The target is translation initiation factor IF-2 subunit gamma, possibly a single domain of it.

Target sequence: MHVARSFDINRPGTRPGKMRGGVIGGSIVEGTFSVGDEVEIAPGRRVGEGNKAVWEPIQATISSIQGGGLNLETAHAGGLVGIATKLDPATTTADNLSGQVIARRGELPEIRETIRVDVDLMATMVAGDGEAPEPIHRLRNNEMLMVNVATATSVGVVKNVEKNQATLELRLPICADVGQRVSISRRTGSRWRLIGHATIV

Starting antibody Fv, with each chain numbered sequentially: VH: QVQLVQSGAEVKKPGSSVKVSCKASGGSISTYGVSWVRQAPGQGLEWMGGIIHIAGLDNYAQKFQGRVTITADESTSTAYMELSSLRSEDTAVYYCARHSNPFNIARQEFDVWGQGTLVTVSS VL: AIRMTQSPSSVSASVGDRVTITCRASQGINEYLAWYQQKPGRAPKLLISTADTRLSGVPSRFSGGGSGRGFTLTISSLQLEDFATYYCQQNNDMLYTFGQGTKVEIK

This is the structural model for those sequences.
């Protein structure tokens, strides 16, 4: 499940207003969640300093599930759901979890700092009002691209361009499987403009 | 909890530069990113630019492009904003603000704010 | 850059009144809008994320709504501590912009 937004549970008036603990909203892409499931949230939190820092998944337990205004015992893929979790107090912070992936223990996609992708570039950039479309040139080594994976956004440095494939060295890790689609954008002046899509291979 | 503490008020002459510091305590600024937002007397909020150090990314509002430089020092958990070629209309309170989410670098909100630094530009 | 226009510029209201503030974007921004409260001499405080999501500690009398180009912040029963200036901010792209602000004053 990709986290679209994160909620803090507070006193009365927190959405969804009857849940306690951290609430995570998002879409279930595949599989199911049930109340009482042990889950992991990734890439999680950065632990350590400088070059010794690592990304550590956050551990949690599902305390309740809400979808379509109803309390559920189990939620399946499709639609938006709110999942209340009980986080370990020693690891809890006021961190925003949007852009993270939640999965049952052992089902987490790989946390990737490097991805190989099949690239499908558009022919022209989407222009502003009244501007002519501009051609999109092929990827170049060492070029920085913005990479969007569901609700997560990172920056990738292009390496090893081969025909329709490239390696992207990510500045912030993503949690994703082979076959997942990403969008890529190129910086033009002060703006990032969509230049195409890619699929993790 | 993360707190942002800014350097003190400054009085500057037109044509000079100012460098305001923003130190994070209780957390890191390298992962979350930091923006600078100013507010002239009696006016609204104006985003100037920001930096996400871990991503190697900085971005500036067009109005300030070429005059503002935003940097971060991870070892001291301190961000800096330097504004050059000061004019009287640059008189404002300058805020640093932490970005709310490291995993959505394109869509930031500002959840922790410094106390503000008054910069007065006068002859 | 995406322009954000708030209305009204100011509103005079009494405790208990319902106040609605509107924010319009110069282009579609989906739900990528935040609301801030600022009291005189203080830094802004984030109230609402993604158009309709209250942050922790924000009273339930605050509600946000809208999508696309039109957004609202509603205070259902105004309290003394709610007299402040309110700003919307789009985060649809990395060139963030604020509305000009709406001052809520005691009548």
């Amino acid at each position: 499940m990709h986290v679209a937004r994160s909620f803090d549970i507070n006193r009365p008036g927190t959405r969804p207003g009857k849940m306690r603990g951290g609430v995570i909203g998002g879409s279930i892409v595949e599989g199911t969640f049930s109340v009482g499931d042990e889950v992991e949230i990734a890439p999680g939190r950065r632990v350590g300093e400088g070059n010794k820092a690592v990304w550590e998944p956050i551990q949690a337990t599902i305390s309740s599930i809400q979808g379509g205004g109803l309390n559920l015992e189990t939620a399946h893929a499709g639609g938006l759901v709110g999942i209340a979790t009980k986080l370990d107090p020693a690891t809890t912070t006021a961190d925003n979890l949007s852009g993270q992936v939640i999965a049952r223990r052992g089902e987490l996609p790989e946390i990737r700092e490097t991805i190989r992708v099949d690239v499908d570039l558009m022919a022209t950039m989407v222009a502003g009002d009244g501007e002519a479309p501009e051609p999109i040139h092929r990827l170049r080594n060492n070029e920085m691209l913005m990479v969007n994976v569901a609700t997560a956004t990172s920056v990738g440095v292009v390496k090893n361009v081969e025909k329709n494939q490239a390696t992207l060295e990510l500045r912030l890790p993503i949690c994703a499987d082979v076959g997942q689609r990403v969008s890529i954008s190129r910086r033009t002046g002060s703006r990032w403009r969509l230049i195409g899509h890619a699929t993790i291979v | 909890q993360v707190q942002l503490v800014q350097s003190g008020a400054e009085v500057k002459k037109p044509g000079s530069s100012v460098k305001v510091s923003c130190k994070a305590s209780g957390g890191s600024i390298s992962t979350y990113g930091v923006s600078w937002v100013r507010q002239a007397p009696g006016q609204g909020l104006e985003w100037m630019g920001g930096i996400i150090h871990i991503a190697g990314l900085d971005n500036y509002a067009q109005k300030f492009q070429g005059r503002v430089t935003i940097t971060a020092d991870e070892s001291t958990s301190t961000a800096y904003m330097e504004l050059s070629s000061l004019r009287s209309e640059d008189t404002a309170v300058y805020y640093c603000a932490r970005h709310s989410n490291p995993f959505n670098i394109a869509r930031q909100e500002f959840d922790v704010w410094g106390q503000g630094t008054l910069v007065t530009v006068s002859s | 850059a995406i322009r954000m226009t708030q209305s009204p510029s100011s509103v005079s209201a009494s405790v208990g009144d319902r106040v609605t503030i509107t924010c319009r974007a110069s282009q579609g921004i989906n739900e990528y809008l935040a609301w801030y409260q600022q009291k005189p001499g203080r830094a802004p405080k984030l109230l609402i994320s993604t158009a309709d999501t209250r942050l922790s500690g924000v009273p339930s009398r605050f509600s946000g709504g809208g999508s696309g180009r039109g957004f609202t912040l509603t205070i259902s029963s105004l309290q003394l501590e709610d007299f402040a200036t309110y700003y919307c901010q789009q985060n649809n792209d990395m060139l963030y912009t604020f509305g000009q602000g709406t001052k809520v004053e005691i009548k």

All structures and binding outcomes described here are computed predictions, and none has been measured.

The first variant is heavy A55D + N104S. In the starting design, heavy A55 in CDR-H2 rests against target V155, and heavy N104 in CDR-H3 forms a hydrogen bond with target T153. The pair is predicted to be severely damaging, and the starting design remains the parent sequence. The variant has no reliable pose from which to read contacts. A carboxylate beside a valine may be costly to bury, and serine may be too short to reach T153, but the two effects cannot be separated.

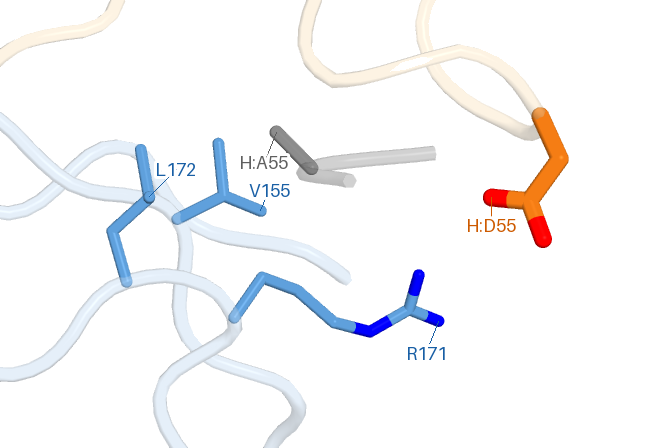
Heavy A55D laid onto the parent's pose near target V155, R171 and L172, with the old side chain in gray, the new one in orange and target residues in blue. Dashes in these pictures mark polar contacts in a single prediction; the text counts only contacts that most of the models share.

Heavy A55L, on its own, places a larger nonpolar side chain where alanine meets target V155. It is predicted to be damaging and is dropped. The complex again has no dependable pose. Leucine suits a valine neighbor chemically, so the likely problem is a shortage of room.

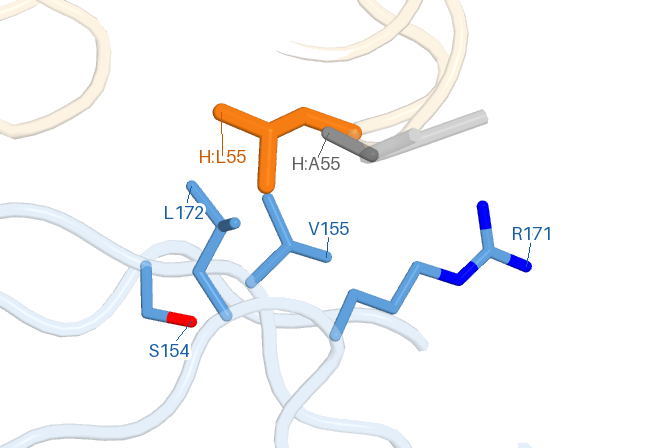
Heavy A55L beside target S154, V155, R171 and L172.

Heavy I105Q replaces the CDR-H3 isoleucine that lies against target M146, T153 and S154. The predicted effect is severely damaging, so the parent sequence stands. No trustworthy pose emerges. Isoleucine probably supplies a compact, nonpolar fit over this stretch of strand, which a flexible polar side chain cannot reproduce.

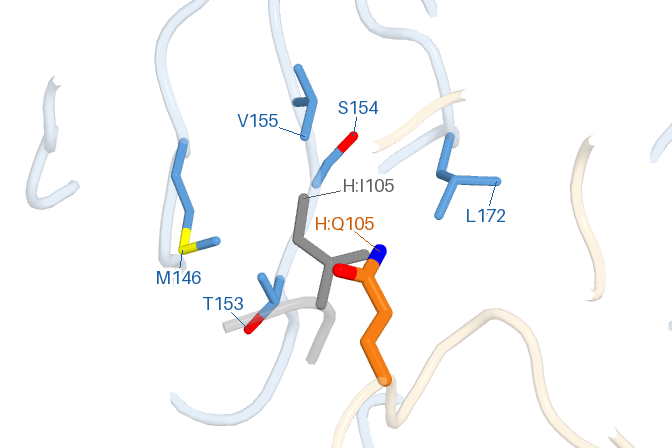
Heavy I105Q with target M146, T153, S154, V155 and L172.

The next variant combines heavy S100Q + light S56Q. Heavy S100 in CDR-H3 only grazes target N96, while light S56 in CDR-L2 has no lasting contact. Both together are predicted to be tolerated, and the parent sequence is unchanged. Heavy Q100 now leans on target N96, and light Q56 still finds no steady partner. These positions seem to have room for a longer polar side chain, with no evident benefit.

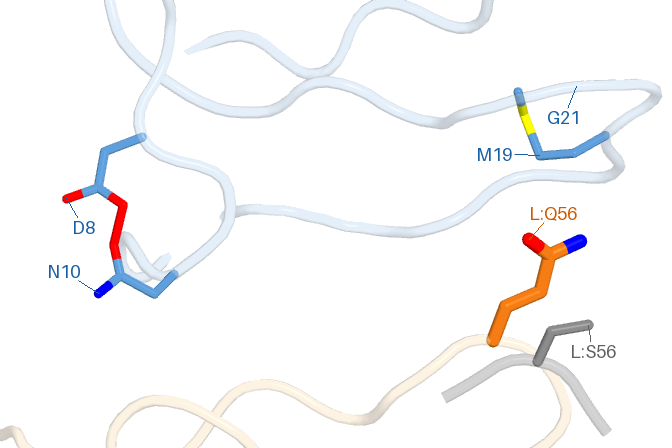
Light S56Q near target D8, N10, M19 and G21.

Heavy A55L + N101Q alters the alanine next to target V155 and a CDR-H3 asparagine that sits against target N96 and S98, hydrogen bonding to the S98 backbone. This combination is predicted to be damaging and is not kept. Heavy L55 reaches target V155 and L172, but heavy Q101 merely brushes target P16 and N96, and the pose shifts. Heavy F103 gains target L172 and loses P43, while the hydrogen bonds from heavy T31 to target R46 and from heavy Y32 to target D95 disappear. The leucine may fit only by displacing the antibody. Since A55L alone is already unfavorable, the role of N101Q is unclear.

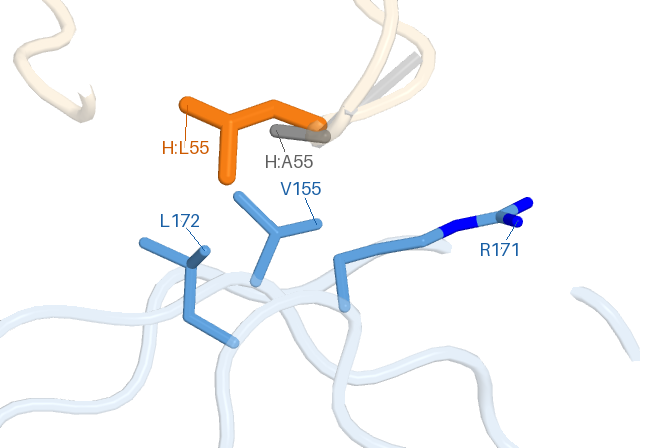
Heavy A55L among target V155, R171 and L172.

In heavy G56P + light R54Q, the CDR-H2 glycine lightly touches target M144 and R171, and the CDR-L2 arginine skims target R15. The variant is predicted to be damaging, leaving the parent sequence in place. Heavy P56 keeps only the faint contact with M144, and light Q54 has no steady partner. Heavy N104 gains a hydrogen bond to the target T151 backbone and heavy I105 reaches target V155, so the contacts do not readily explain the result. Proline may strain the loop, though either mutation could be responsible.

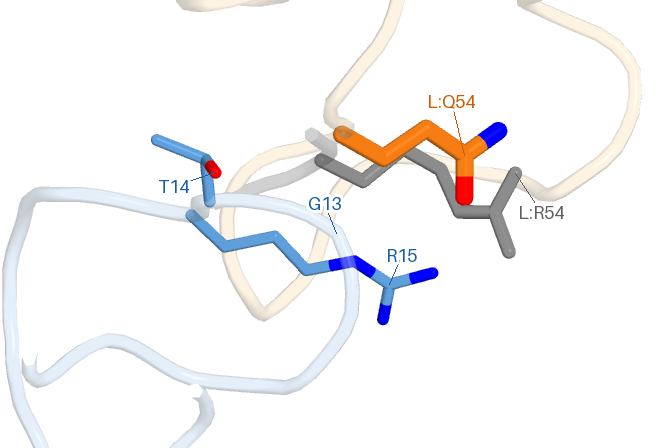
Light R54Q near target G13, T14 and R15.

Light T53W + D93N changes a CDR-L2 threonine that just brushes target S6 and a CDR-L3 aspartate with no steady contact. The pair is predicted to be advantageous and becomes the parent sequence. Light W53 spreads over target R5, F7 and V23, light N93 stays clear of the target, and heavy T31 loses its hydrogen bond to target R46. An indole ring is well suited to covering aromatic and aliphatic side chains, which makes it a plausible source of the gain. The removal of a negative charge at light 93 may also contribute.

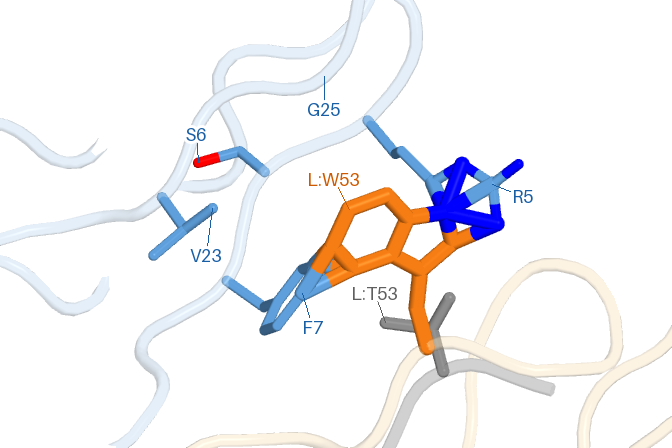
Light T53W with target R5, S6, F7, V23 and G25.

Heavy S30Y + G56E follows. Heavy S30 in CDR-H1 makes only slight contact with target R46, as does heavy G56 with target M144 and R171. Predicted to be advantageous, this variant takes over as the parent sequence. Heavy Y30 lies against target R46, which heavy I54 no longer contacts, and heavy E56 forms a salt bridge with target R171. An aromatic ring and a carboxylate are both natural partners for arginine, so either or both may help. Position 56 evidently does not require glycine.

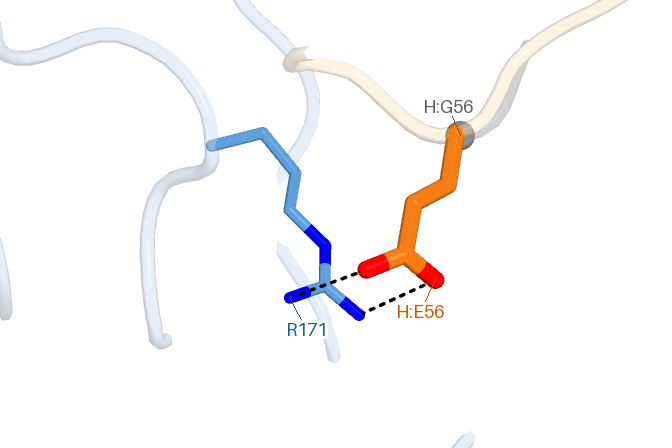
Heavy G56E and target R171.

Heavy T31D + A55S replaces a CDR-H1 threonine resting on target W55 and the alanine that now lightly touches target M144, V155 and R171. The prediction is that this is severely damaging, and neither mutation is carried forward. The pose is too uncertain to interpret. Aspartate lacks threonine's methyl group for meeting a tryptophan, and serine brings a hydroxyl into partly nonpolar surroundings. Either could be at fault, although every variant so far that replaces heavy A55 fares poorly.

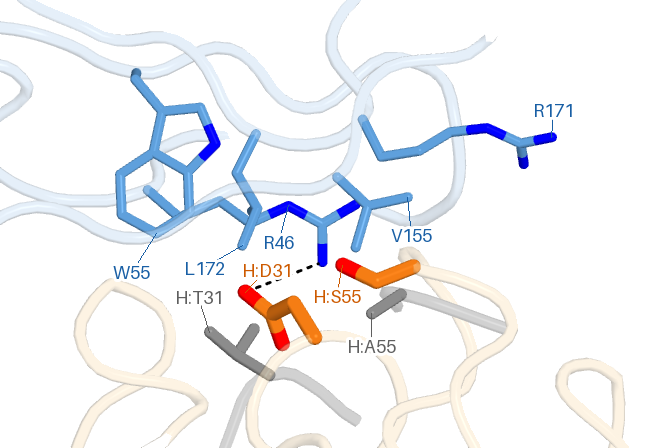
Heavy T31D + A55S with target R46, W55, V155, R171 and L172.

In heavy Y32T + F103M, the CDR-H1 tyrosine hydrogen bonds to target D95. The CDR-H3 phenylalanine nestles among target P43, W55, G99, Q100 and P173, and its backbone pairs with that of target T153. The double mutation is predicted to be tolerated but is not adopted. Heavy T32 has no steady contact, whereas heavy M103 keeps the backbone bond and all the same neighbors except P173. Heavy N104 and I105 gain hydrogen bonds to the backbones of target T151 and T153, respectively, and heavy N101 loses its bond to target S98. Methionine appears to fill the hydrophobic site adequately, and the new bonds may offset the losses.

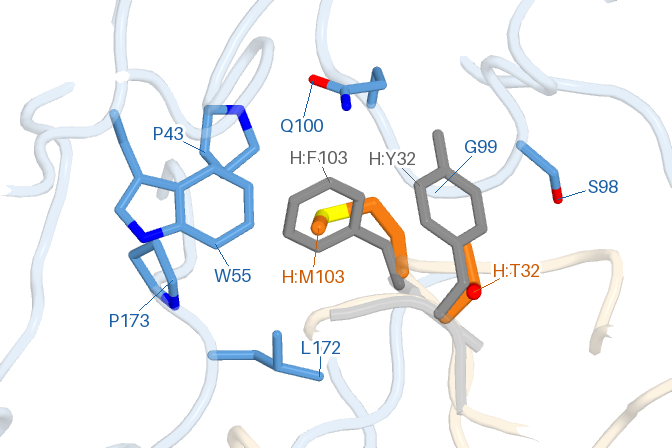
Heavy F103M + Y32T with target P43, W55, S98, G99, Q100, L172 and P173.

Heavy N104S + I105W changes the asparagine bonded to target T153 and the isoleucine now covering target T153, S154 and V155. It is predicted to be damaging, and the parent sequence is retained. The antibody adopts a different pose, with heavy S104 grazing target W192 and heavy W105 against target S190. Tryptophan is probably too bulky for the isoleucine's site, though the loss of the asparagine's hydrogen bond could also unsettle the loop.

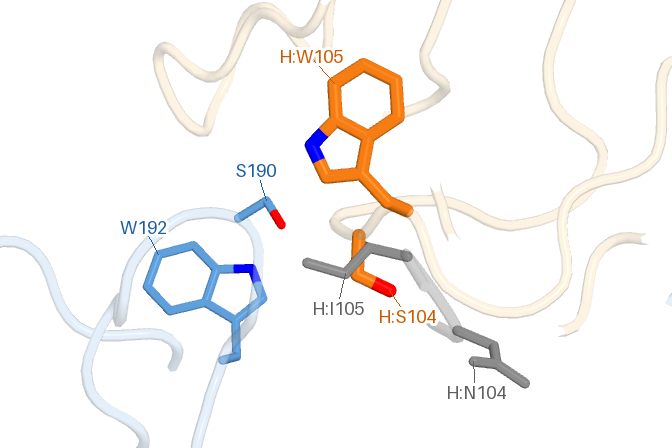
Heavy I105W + N104S near target S190 and W192, with the parent antibody laid onto the variant's pose.

Heavy I105V + light W53T shortens the isoleucine on target T153, S154 and V155 and reverts the tryptophan, which in the current parent contacts target I9. These mutations are predicted to be tolerated, and the parent sequence stays. Heavy V105 keeps T153 and S154 and forms a backbone hydrogen bond with T153, while light T53 only brushes target R11. Heavy Y32 also settles against target D95, and heavy I54 against target R46. Valine likely preserves the compact, branched shape this site prefers. The tryptophan may be dispensable here, or gains on the heavy chain may mask its loss.

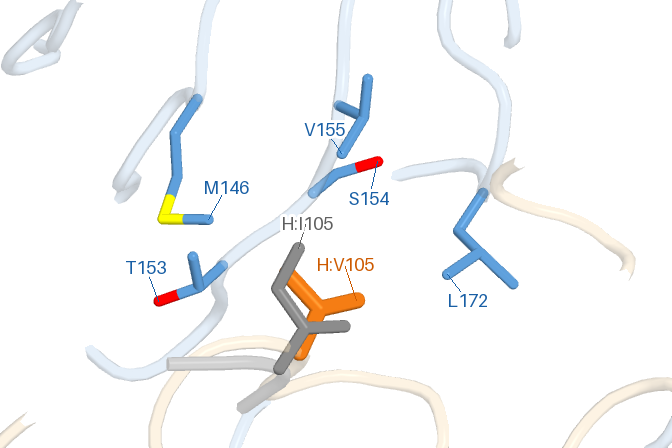
Heavy I105V with target M146, T153, S154, V155 and L172.

Heavy Y32F + D58E removes the hydroxyl of the tyrosine bonded to target D95 and lengthens a CDR-H2 aspartate whose backbone bonds to target R187. The variant is predicted to be tolerated and does not replace the parent sequence. The pose shifts, and heavy F32 has no steady contact, but heavy E58 retains the bond to R187, presumably because it runs through the main chain. As with Y32T, the bond to D95 appears nonessential.

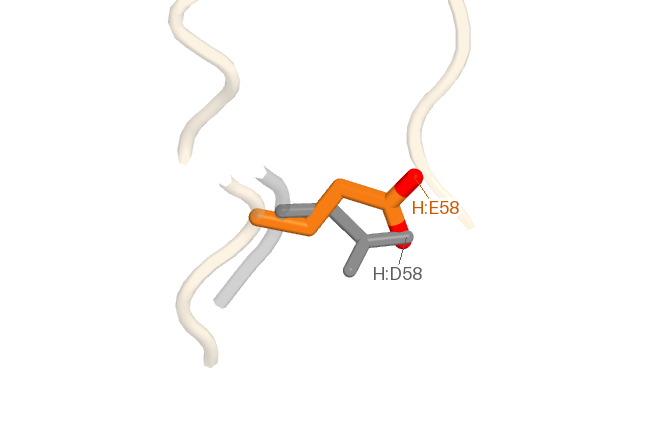
Heavy D58E, with no target residue close enough to be drawn.

Heavy P102T replaces a CDR-H3 proline in marginal contact with target T153 and L172. This single mutation is predicted to be advantageous and gives the new parent sequence. Heavy T102 rests on target W55, as heavy I54 now does too. Heavy E56 draws against target R171 and heavy F103 reaches target L172, while heavy N101 loses its bond to the target S98 backbone. Removing the proline ring may let the loop settle more closely, with threonine offering a small surface to the tryptophan.

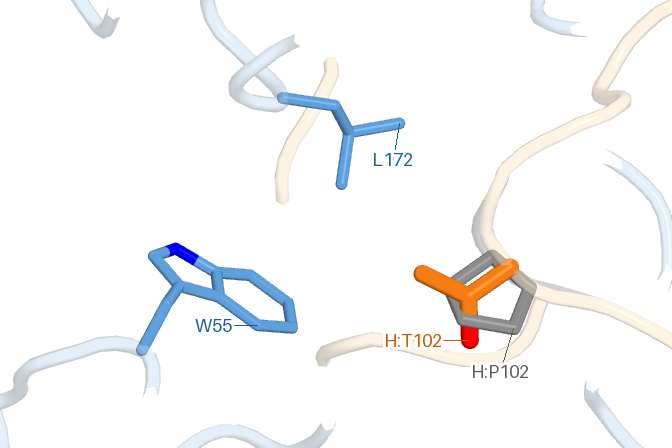
Heavy P102T with target W55 and L172.

Heavy R98N changes an arginine at the base of CDR-H3 that makes only glancing contact with target D95. The mutation is predicted to be damaging and is discarded. Heavy N98 has no steady contact, the pose shifts, and heavy E56 loses its close packing with target R171. So faint an original contact explains little. The arginine may support the loop's shape or provide a favorable charge near D95.

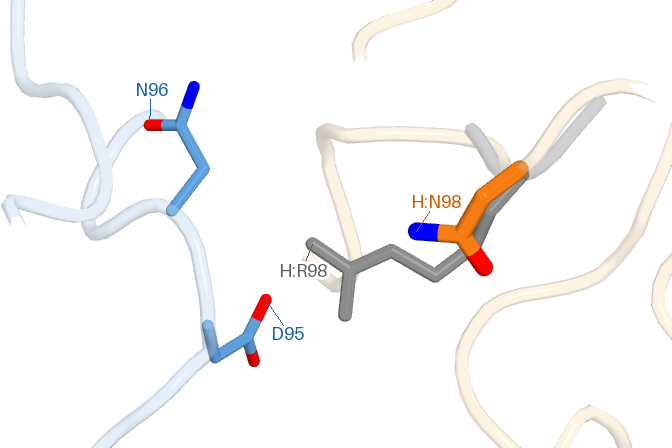
Heavy R98N near target D95 and N96.

The best design overall carries heavy S30Y + G56E + P102T and light T53W + D93N. It is predicted to be far better than the starting design, and its interface is modelled with confidence.

Final sequence: VH: QVQLVQSGAEVKKPGSSVKVSCKASGGSIYTYGVSWVRQAPGQGLEWMGGIIHIAELDNYAQKFQGRVTITADESTSTAYMELSSLRSEDTAVYYCARHSNTFNIARQEFDVWGQGTLVTVSS VL: AIRMTQSPSSVSASVGDRVTITCRASQGINEYLAWYQQKPGRAPKLLISTADWRLSGVPSRFSGGGSGRGFTLTISSLQLEDFATYYCQQNNNMLYTFGQGTKVEIK

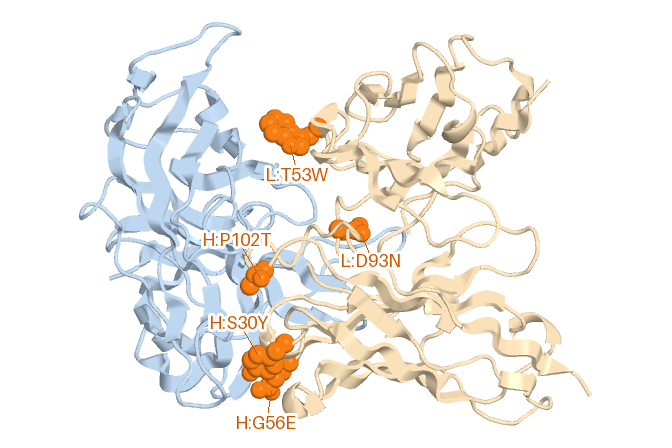
The whole final complex, with the target in pale blue, the antibody in pale orange and side chains that differ from the start as orange spheres.

The predictions favor an interface centered on CDR-H3. Heavy 103 suits a sizable hydrophobic residue, phenylalanine or methionine, in the site formed by target P43, W55, G99 and Q100, with its backbone bonded to target T153. Heavy 105 suits a compact branched residue, isoleucine or valine, over target T153 and S154. Threonine is preferred to proline at heavy 102, where it joins heavy T31 and I54 around target W55.

Around this core, the favored design gives the target's arginines acidic, aromatic or hydrogen-bonding partners. Heavy Y30 and E74 meet target R46, heavy E56 meets target R171, heavy N59 and the backbone of heavy 58 meet target R187, and light D52 meets target R5. Further nonpolar contacts come from heavy L57 on target W192, light M94 on target M146 and light W53 on target F7 and V23, although the tryptophan's own contribution is uncertain. Heavy 32, 58 and 100 and light 56 accept the substitutions tried.

The predictions argue for keeping alanine at heavy 55 and arginine at heavy 98, and against glutamine at heavy 105. Heavy T31D, G56P, N101Q, N104S and I105W and light R54Q also call for caution, though each appears only alongside another mutation in an unfavorable variant.